Side-chain swaps in a nanobody against a Paenibacillus protein

The starting design is a 112-residue nanobody modelled against a helix and nearby loops of an iron-sulfur cluster biosynthesis family protein from Paenibacillus. All structures and binding effects here are computed, not measured.

Target: MTLTSSASEQLAKRLGGHPGTLRLVYDSEGCGCAVDGVAALWITGAPENGDVSVADGPPAGIWIDPRQLIFFEDNVKLDYREHARSFRLYSDNQIYSGSLSVIDRRPAPIV

Starting nanobody: EVQLVESGGGLVQAGGSLRLSCVASGITVSTAYLAWYRQPPGNERDWVATIFSKLLFYADSVKGRFTVSRDNAKNTLYLQMNSLEPEDTATYYCWDWNNRIWGQGTLVTVSS

The two are predicted to dock like this:
């Protein structure tokens, strides 16, 4: 998995300059049509036990549950399109998401 | 081997200025994700600022007073601290995200 410079910079903004971890997830429950699931990125504090690395960053390492690797090609790319204000997850062969959700799953700060 | 060495700390009066240096070896400062942290006496380390690519991030408590910069030829990260307050008294550390390496720290004491 590779990140464009625009994607790396936008993720750094989402992290607010703090260190973090990203998790690539494939959610098959949200569709309702019997078809493909939806990819998303989660901002987390640390990798889950058993996760494997799919990118080193910067600004953060990207990890995945190895059981979900089957949903992704080896050479997936992440871009951020400024005009659309959205992340695009794709390969040379397909688009996984034209508007990839980045969801902050870190605990809320304790005052 | 990756090493970070801070310097430039000292005693300064409130309202004064200091510039801290972090000399790096084993990494390239121009492309690294680097940060300054500080540890006030008896407290945990607090985030101060981050530099990554063309992006600069600052904690609210230092915004407008502190500036991060780098000199790629010297492989050095700087923290310019202006309008210092007694609450800025701390040991200041530079940190490299990729290697998870801290420097040894440099003490800044701001007197009233």
């Amino acid at each position: 998995m590779t990140l464009t410079s625009s994607a790396s910079e936008q993720l750094a903004k989402r992290l607010g300059g703090h260190p973090g971890t990203l998790r690539l997830v494939y959610d098959s429950e949200g569709c309702g049509c019997a078809v493909d699931g939806v990819a998303a990125l989660w901002i987390t504090g640390a990798p889950e036990n058993g996760d494997v690395s799919v990118a080193d960053g910067p600004p953060a390492g990207i990890w995945i549950d190895p059981r979900q690797l089957i949903f992704f090609e080896d050479n997936v790319k992440l871009d951020y399109r400024e005009h659309a204000r959205s992340f695009r997850l794709y390969s040379d062969n397909q688009i996984y998401s034209g508007s990839l959700s980045v969801i902050d799953r870190r605990p809320a700060p304790i005052v | 081997e990756v090493q970070l060495v801070e310097s430039g700390g000292g005693l300064v009066q409130a309202g004064g200025s200091l510039r801290l240096s972090c000399v790096a070896s084993g990494i390239t400062v121009s492309t690294a994700y680097l940060a300054w942290y500080r540890q006030p006496p008896g407290n945990e380390r607090d985030w101060v600022a981050t530099i990554f690519s063309k992006l600069l991030f600052y904690a609210d408590s230092v915004k407008g007073r502190f500036t991060v910069s780098r000199d790629n030829a010297k492989n050095t990260l700087y923290l310019q601290m202006n309008s210092l307050e007694p609450e800025d008294t701390a040991t200041y550390y530079c940190w490299d995200w990729n290697n998870r390496i801290w420097g040894q720290g440099t003490l800044v004491t701001v007197s009233s």

Numbering runs sequentially along each chain. The nanobody's CDR2 lies along the target's helix, from Ser8 to Lys13, and reaches the loop spanning Gly16 to Pro19. Tyr33 of CDR1, framework Trp47, and Trp95 and Trp97 of CDR3 also meet that loop, while some side chains reach a second target loop, Asp56 to Gly61. Every swap is in the nanobody, and each variant is compared with the running best, initially the starting design.

What happens with Trp97Leu in CDR3, where the tryptophan rests against the target's Pro19, Asp56, Pro59, Ala60 and Gly61?

Prediction: Predicted affinity is much higher, and this becomes the running best. Leu97 sits on the target's His18 and Pro19, and neighbouring Asn98 gains a hydrogen bond to the target's Asp56 backbone and contact with Pro58. The smaller side chain may let CDR3 settle closer, although the nanobody's Tyr33 loses its hydrogen bond to the target's Gly17.

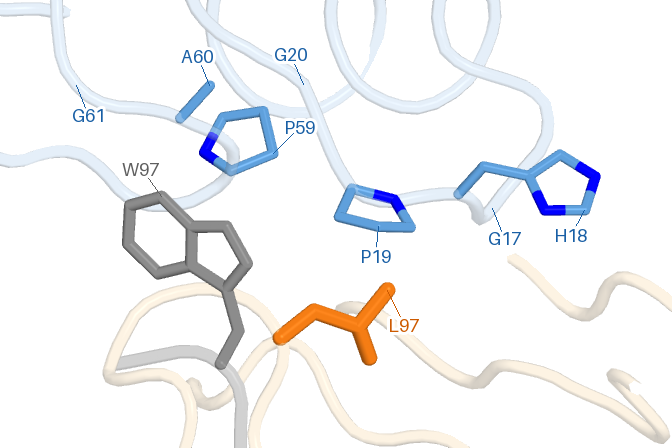
Trp97Leu near target His18, Pro19 and Pro59, with the old side chain gray, the new one orange and target residues blue. Each close-up shows one of several predicted models, with close polar atoms joined by dashes; the text counts only contacts that most of the models share.

What does Ser53Tyr do in CDR2, where the serine hydrogen-bonds to the target's Glu9?

Prediction: Predicted binding is essentially unchanged, so Ser53 stays. Tyrosine touches Glu9 without the hydrogen bond, suggesting that the bond is dispensable or that packing compensates.

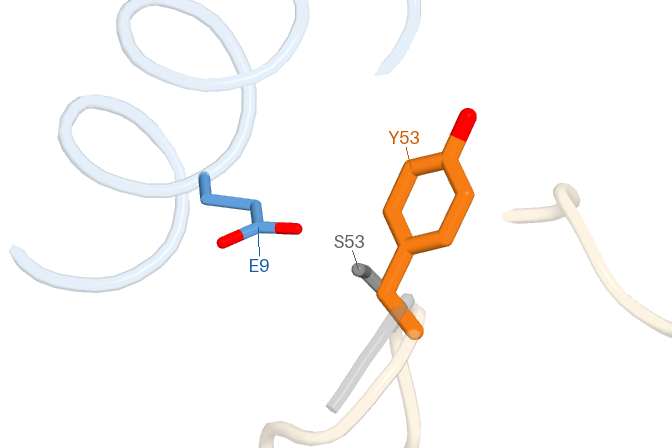
Ser53Tyr beside target Glu9.

How does Thr50Ile fare, given that this CDR2 threonine touches the target's Gly17 and hydrogen-bonds to its backbone?

Prediction: The swap is expected to hurt badly, and no reliable binding arrangement emerges. Isoleucine is branched like threonine but larger and without a hydroxyl, so it probably leaves the backbone without a partner.

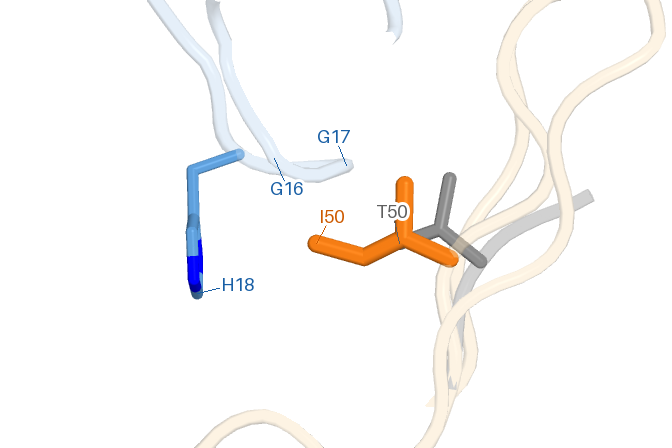
Thr50Ile overlaid on the earlier design's pose, near target Gly16, Gly17 and His18.

What about Phe52Leu, at a CDR2 ring lying against the target's Ser8, Glu9, Ala12 and Pro58?

Prediction: Predicted binding is sharply reduced, and the nanobody's placement becomes uncertain. Leucine is still hydrophobic, but may lack the broad, flat face needed to span helix and loop.

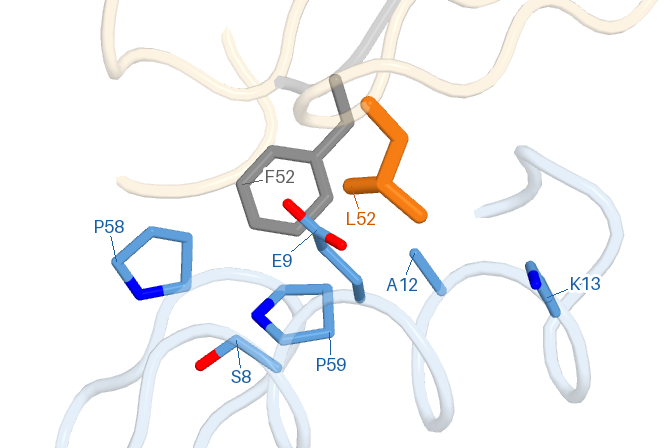
Phe52Leu overlaid on the earlier design's pose, near target Ser8, Glu9, Ala12 and Pro58.

What follows from Thr50Gln, which puts an amide in place of the hydroxyl bonded to the target's Gly17 backbone?

Prediction: Predicted affinity is far lower, with no dependable model of the complex. Glutamine can form hydrogen bonds but is longer. Taken with isoleucine, this suggests the site needs both a polar group and a short reach.

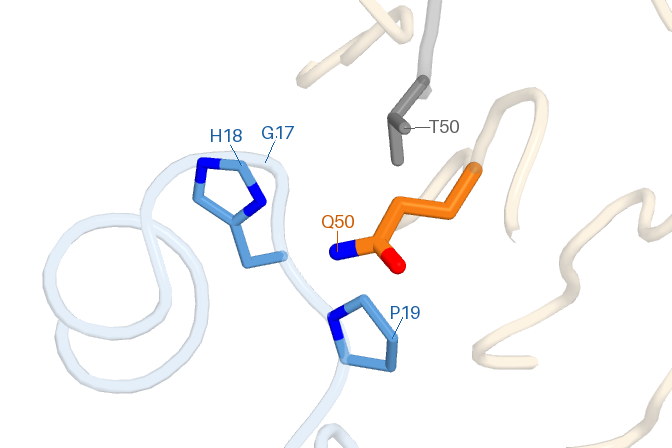
Thr50Gln near target Gly17, His18 and Pro19.

How does Tyr33Trp play out in CDR1, where tyrosine touches the target's Gly17, His18 and Pro59 and hydrogen-bonds to the His18 backbone?

Prediction: It is predicted to weaken binding greatly, leaving the docking unresolved. Tryptophan is bulkier and probably cannot place a hydrogen-bonding group where the tyrosine hydroxyl sits.

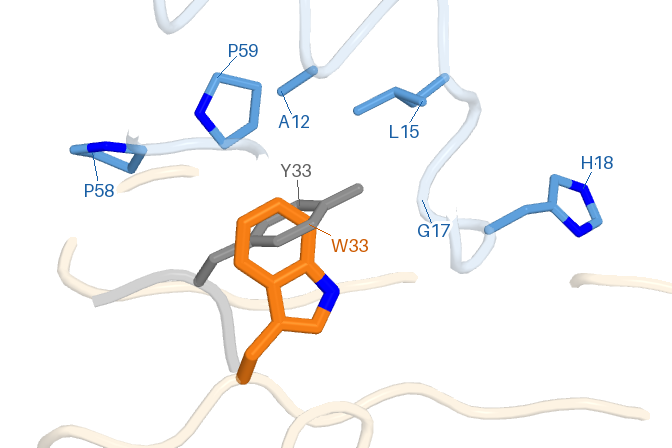
Tyr33Trp among target Gly17, His18 and Pro59.

What is the effect of Asn98Arg, at the CDR3 residue that hydrogen-bonds to the target's Asp56 backbone and touches Pro58?

Prediction: Predicted binding is much reduced. Arginine keeps both interactions and also leans on Asp56, so the contacts do not explain the drop. Its length or charge may be awkward here, and no salt bridge appears.

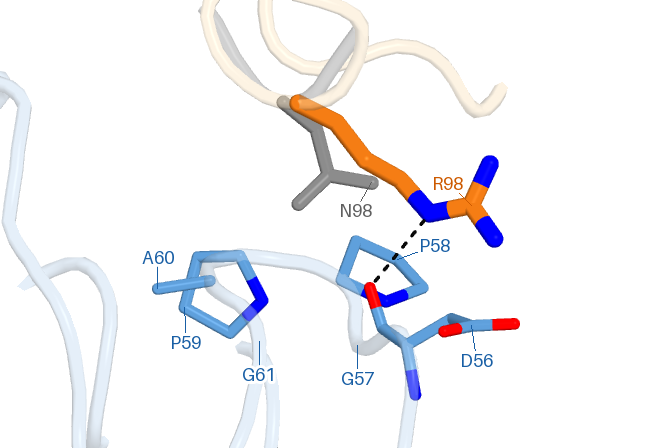
Asn98Arg beside target Asp56, Pro58 and Pro59.

What does Leu97Ser do, where leucine covers the target's His18 and Pro19?

Prediction: This variant is expected to hurt. Serine only grazes the target's Pro19 and Pro59, and although the nanobody's Tyr33 regains its bond to Gly17, lost hydrophobic packing probably matters more.

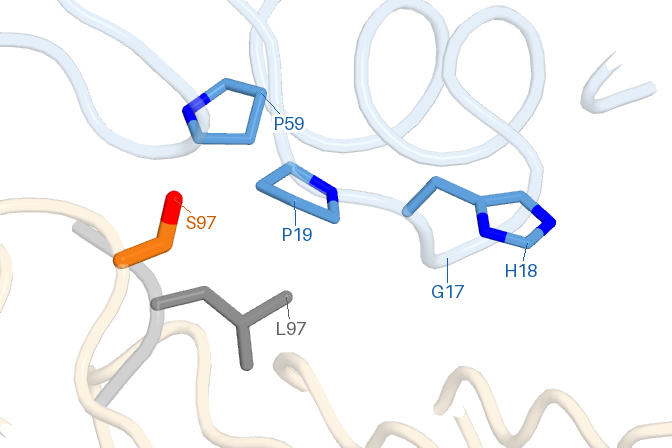
Leu97Ser near target His18, Pro19 and Pro59.

What about Tyr33Leu, replacing the ring that meets the target's Gly17, His18 and Pro59 and bonds to the His18 backbone?

Prediction: A steep fall in predicted affinity follows, with no trustworthy placement. Like tryptophan, leucine lacks the hydroxyl, so tyrosine's particular shape and hydrogen bonding seem to matter.

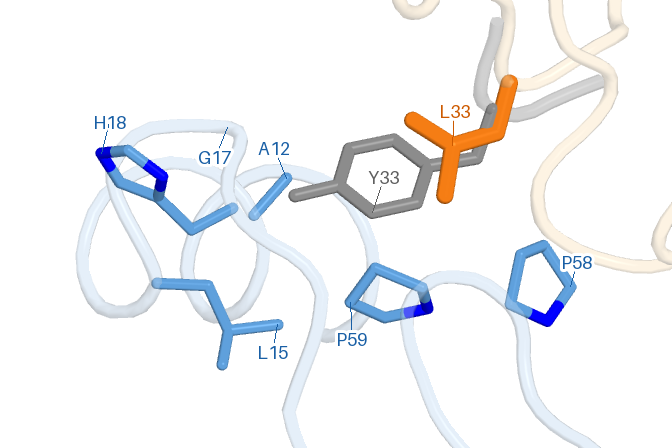
Tyr33Leu among target Gly17, His18 and Pro59.

How does Phe57Arg fare in CDR2, where the ring lies over the target's Lys13, Gly16 and Gly17?

Prediction: It is predicted to weaken binding severely, and the complex cannot be modelled with confidence. Glycines expose flat backbone that probably suits a ring, while arginine would also bring positive charge near Lys13.

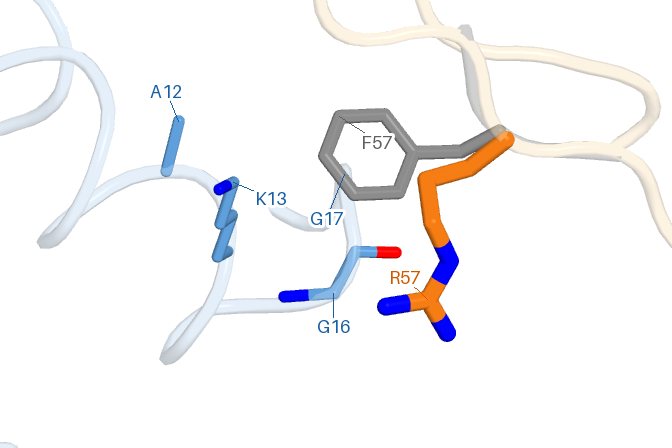
Phe57Arg overlaid on the earlier design's pose, near target Lys13, Gly16 and Gly17.

What happens with Phe52Tyr, adding a hydroxyl to the ring against the target's Ser8, Glu9, Ala12 and Pro58?

Prediction: Predicted affinity is lower. Tyrosine touches the same residues, so the contacts offer no explanation. Its hydroxyl may be partly buried without a hydrogen-bond partner.

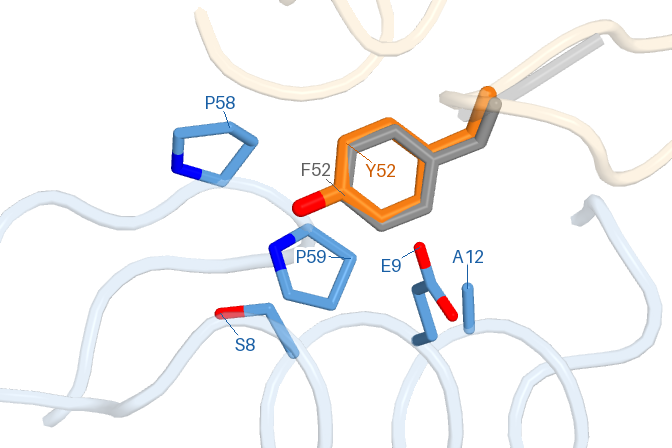
Phe52Tyr near target Ser8, Glu9, Ala12 and Pro58.

What comes of Phe57Trp, enlarging the ring over the target's Lys13, Gly16 and Gly17?

Prediction: The swap is expected to help, and it joins Leu97 in the running best. Trp57 covers both glycines and trades Lys13 for Ala12, while the nanobody's Tyr33 reaches the target's Leu15 and bonds to Gly17 again. The wider ring probably seats better where helix meets loop.

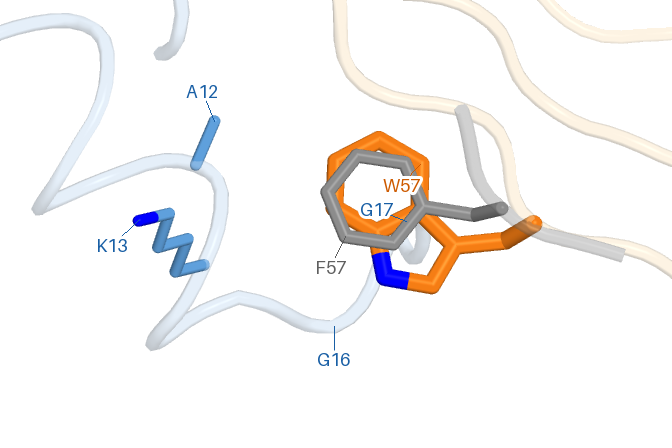
Phe57Trp near target Ala12, Lys13, Gly16 and Gly17.

What does Tyr33Trp do alongside Trp57, now that the tyrosine touches the target's Leu15, Gly17, His18 and Pro59 and bonds to the Gly17 and His18 backbone?

Prediction: Predicted binding is again greatly reduced, with no convincing arrangement. The likely costs remain extra bulk and the missing hydroxyl.

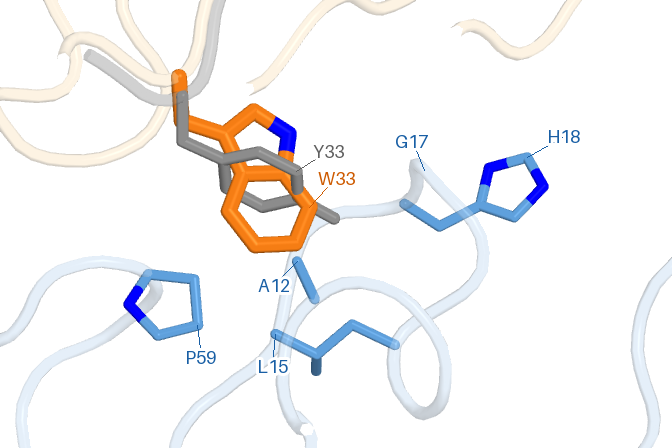
Tyr33Trp among target Leu15, Gly17, His18 and Pro59.

How about Asn98Thr, where asparagine now hydrogen-bonds to the backbone of the target's Asp56 and Gly61 and touches Pro59 and Ala60?

Prediction: Predicted affinity stays about level, and Asn98 is kept. Threonine rests on the target's Pro58 and Pro59 and bonds to the Pro59 backbone. This loop seems to offer compact polar residues alternative partners.

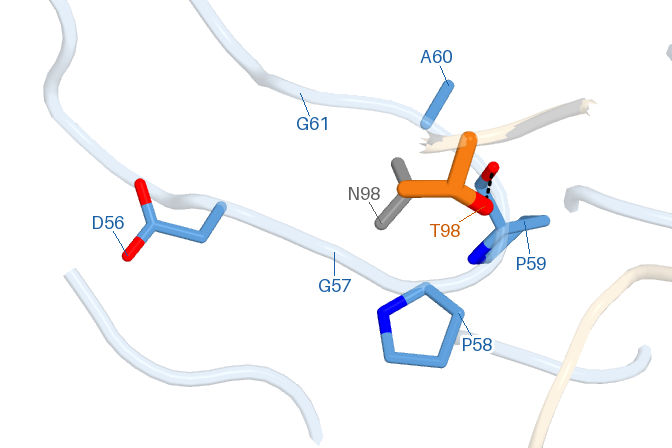
Asn98Thr beside target Asp56, Pro58, Pro59 and Gly61.

What is the effect of Ser30Arg, at a CDR1 position with no lasting target contact?

Prediction: It is expected to make little difference and is not carried forward. Arginine finds no lasting contact either, presumably because it lies outside the interface.

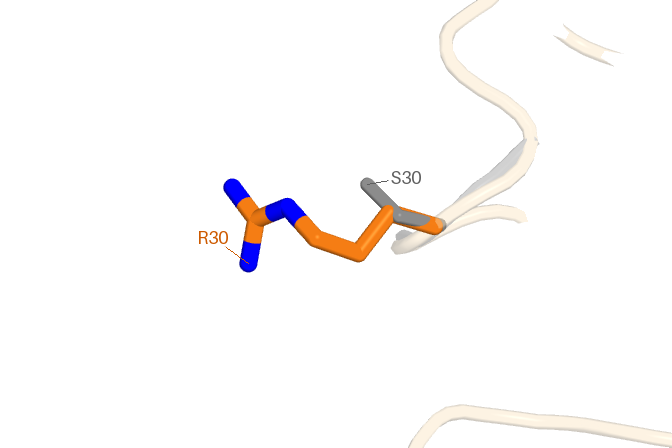
Ser30Arg, with no target residue close enough to draw.

What happens with Trp95Gly, removing a CDR3 side chain that touches the target's Pro19?

Prediction: Predicted binding is improved, making this the running best. Glycine has no steady target contact, so direct contacts do not account for the gain. Less bulk or more backbone freedom may help CDR3 settle.

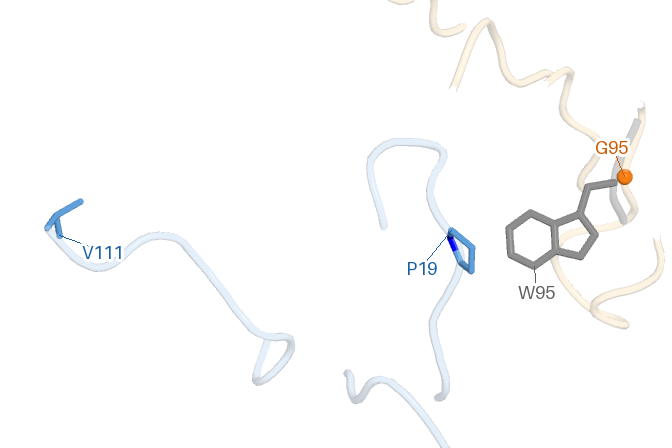
Trp95Gly near target Pro19 and Val111.

The best design overall combines Trp97Leu, Phe57Trp and Trp95Gly. Its predicted affinity is far higher than at the start, and its interface is modelled with confidence.

Final nanobody: EVQLVESGGGLVQAGGSLRLSCVASGITVSTAYLAWYRQPPGNERDWVATIFSKLLWYADSVKGRFTVSRDNAKNTLYLQMNSLEPEDTATYYCGDLNNRIWGQGTLVTVSS

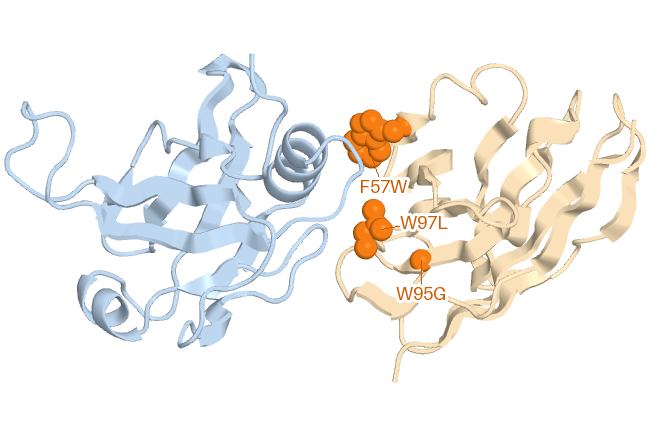
The final complex, with the target pale blue, the nanobody pale orange and side chains that differ from the start as orange spheres.

Against this target, the predictions favor hydrogen bonds to exposed loop backbone, surrounded by well-fitted nonpolar side chains. Nanobody Tyr33 and Thr50 supply those bonds at the target's Gly17 and His18. Position 52 prefers phenylalanine between the helix and Pro58, position 57 a broad aromatic over Ala12 and the glycines, and position 97 a medium hydrophobic residue on His18 and Pro19. Position 98 suits compact, polar asparagine or threonine, and position 95 does better with glycine than tryptophan. Positions 30 and 53 tolerate the swaps tried. In the final model, the nanobody's Arg100 also hydrogen-bonds to the target's Gly20, Thr21 and Gly45, though no variant tests its contribution.

The predictions argue against tryptophan or leucine at 33, isoleucine or glutamine at 50, leucine or tyrosine at 52, arginine at 57 or 98, and tryptophan or serine at 97.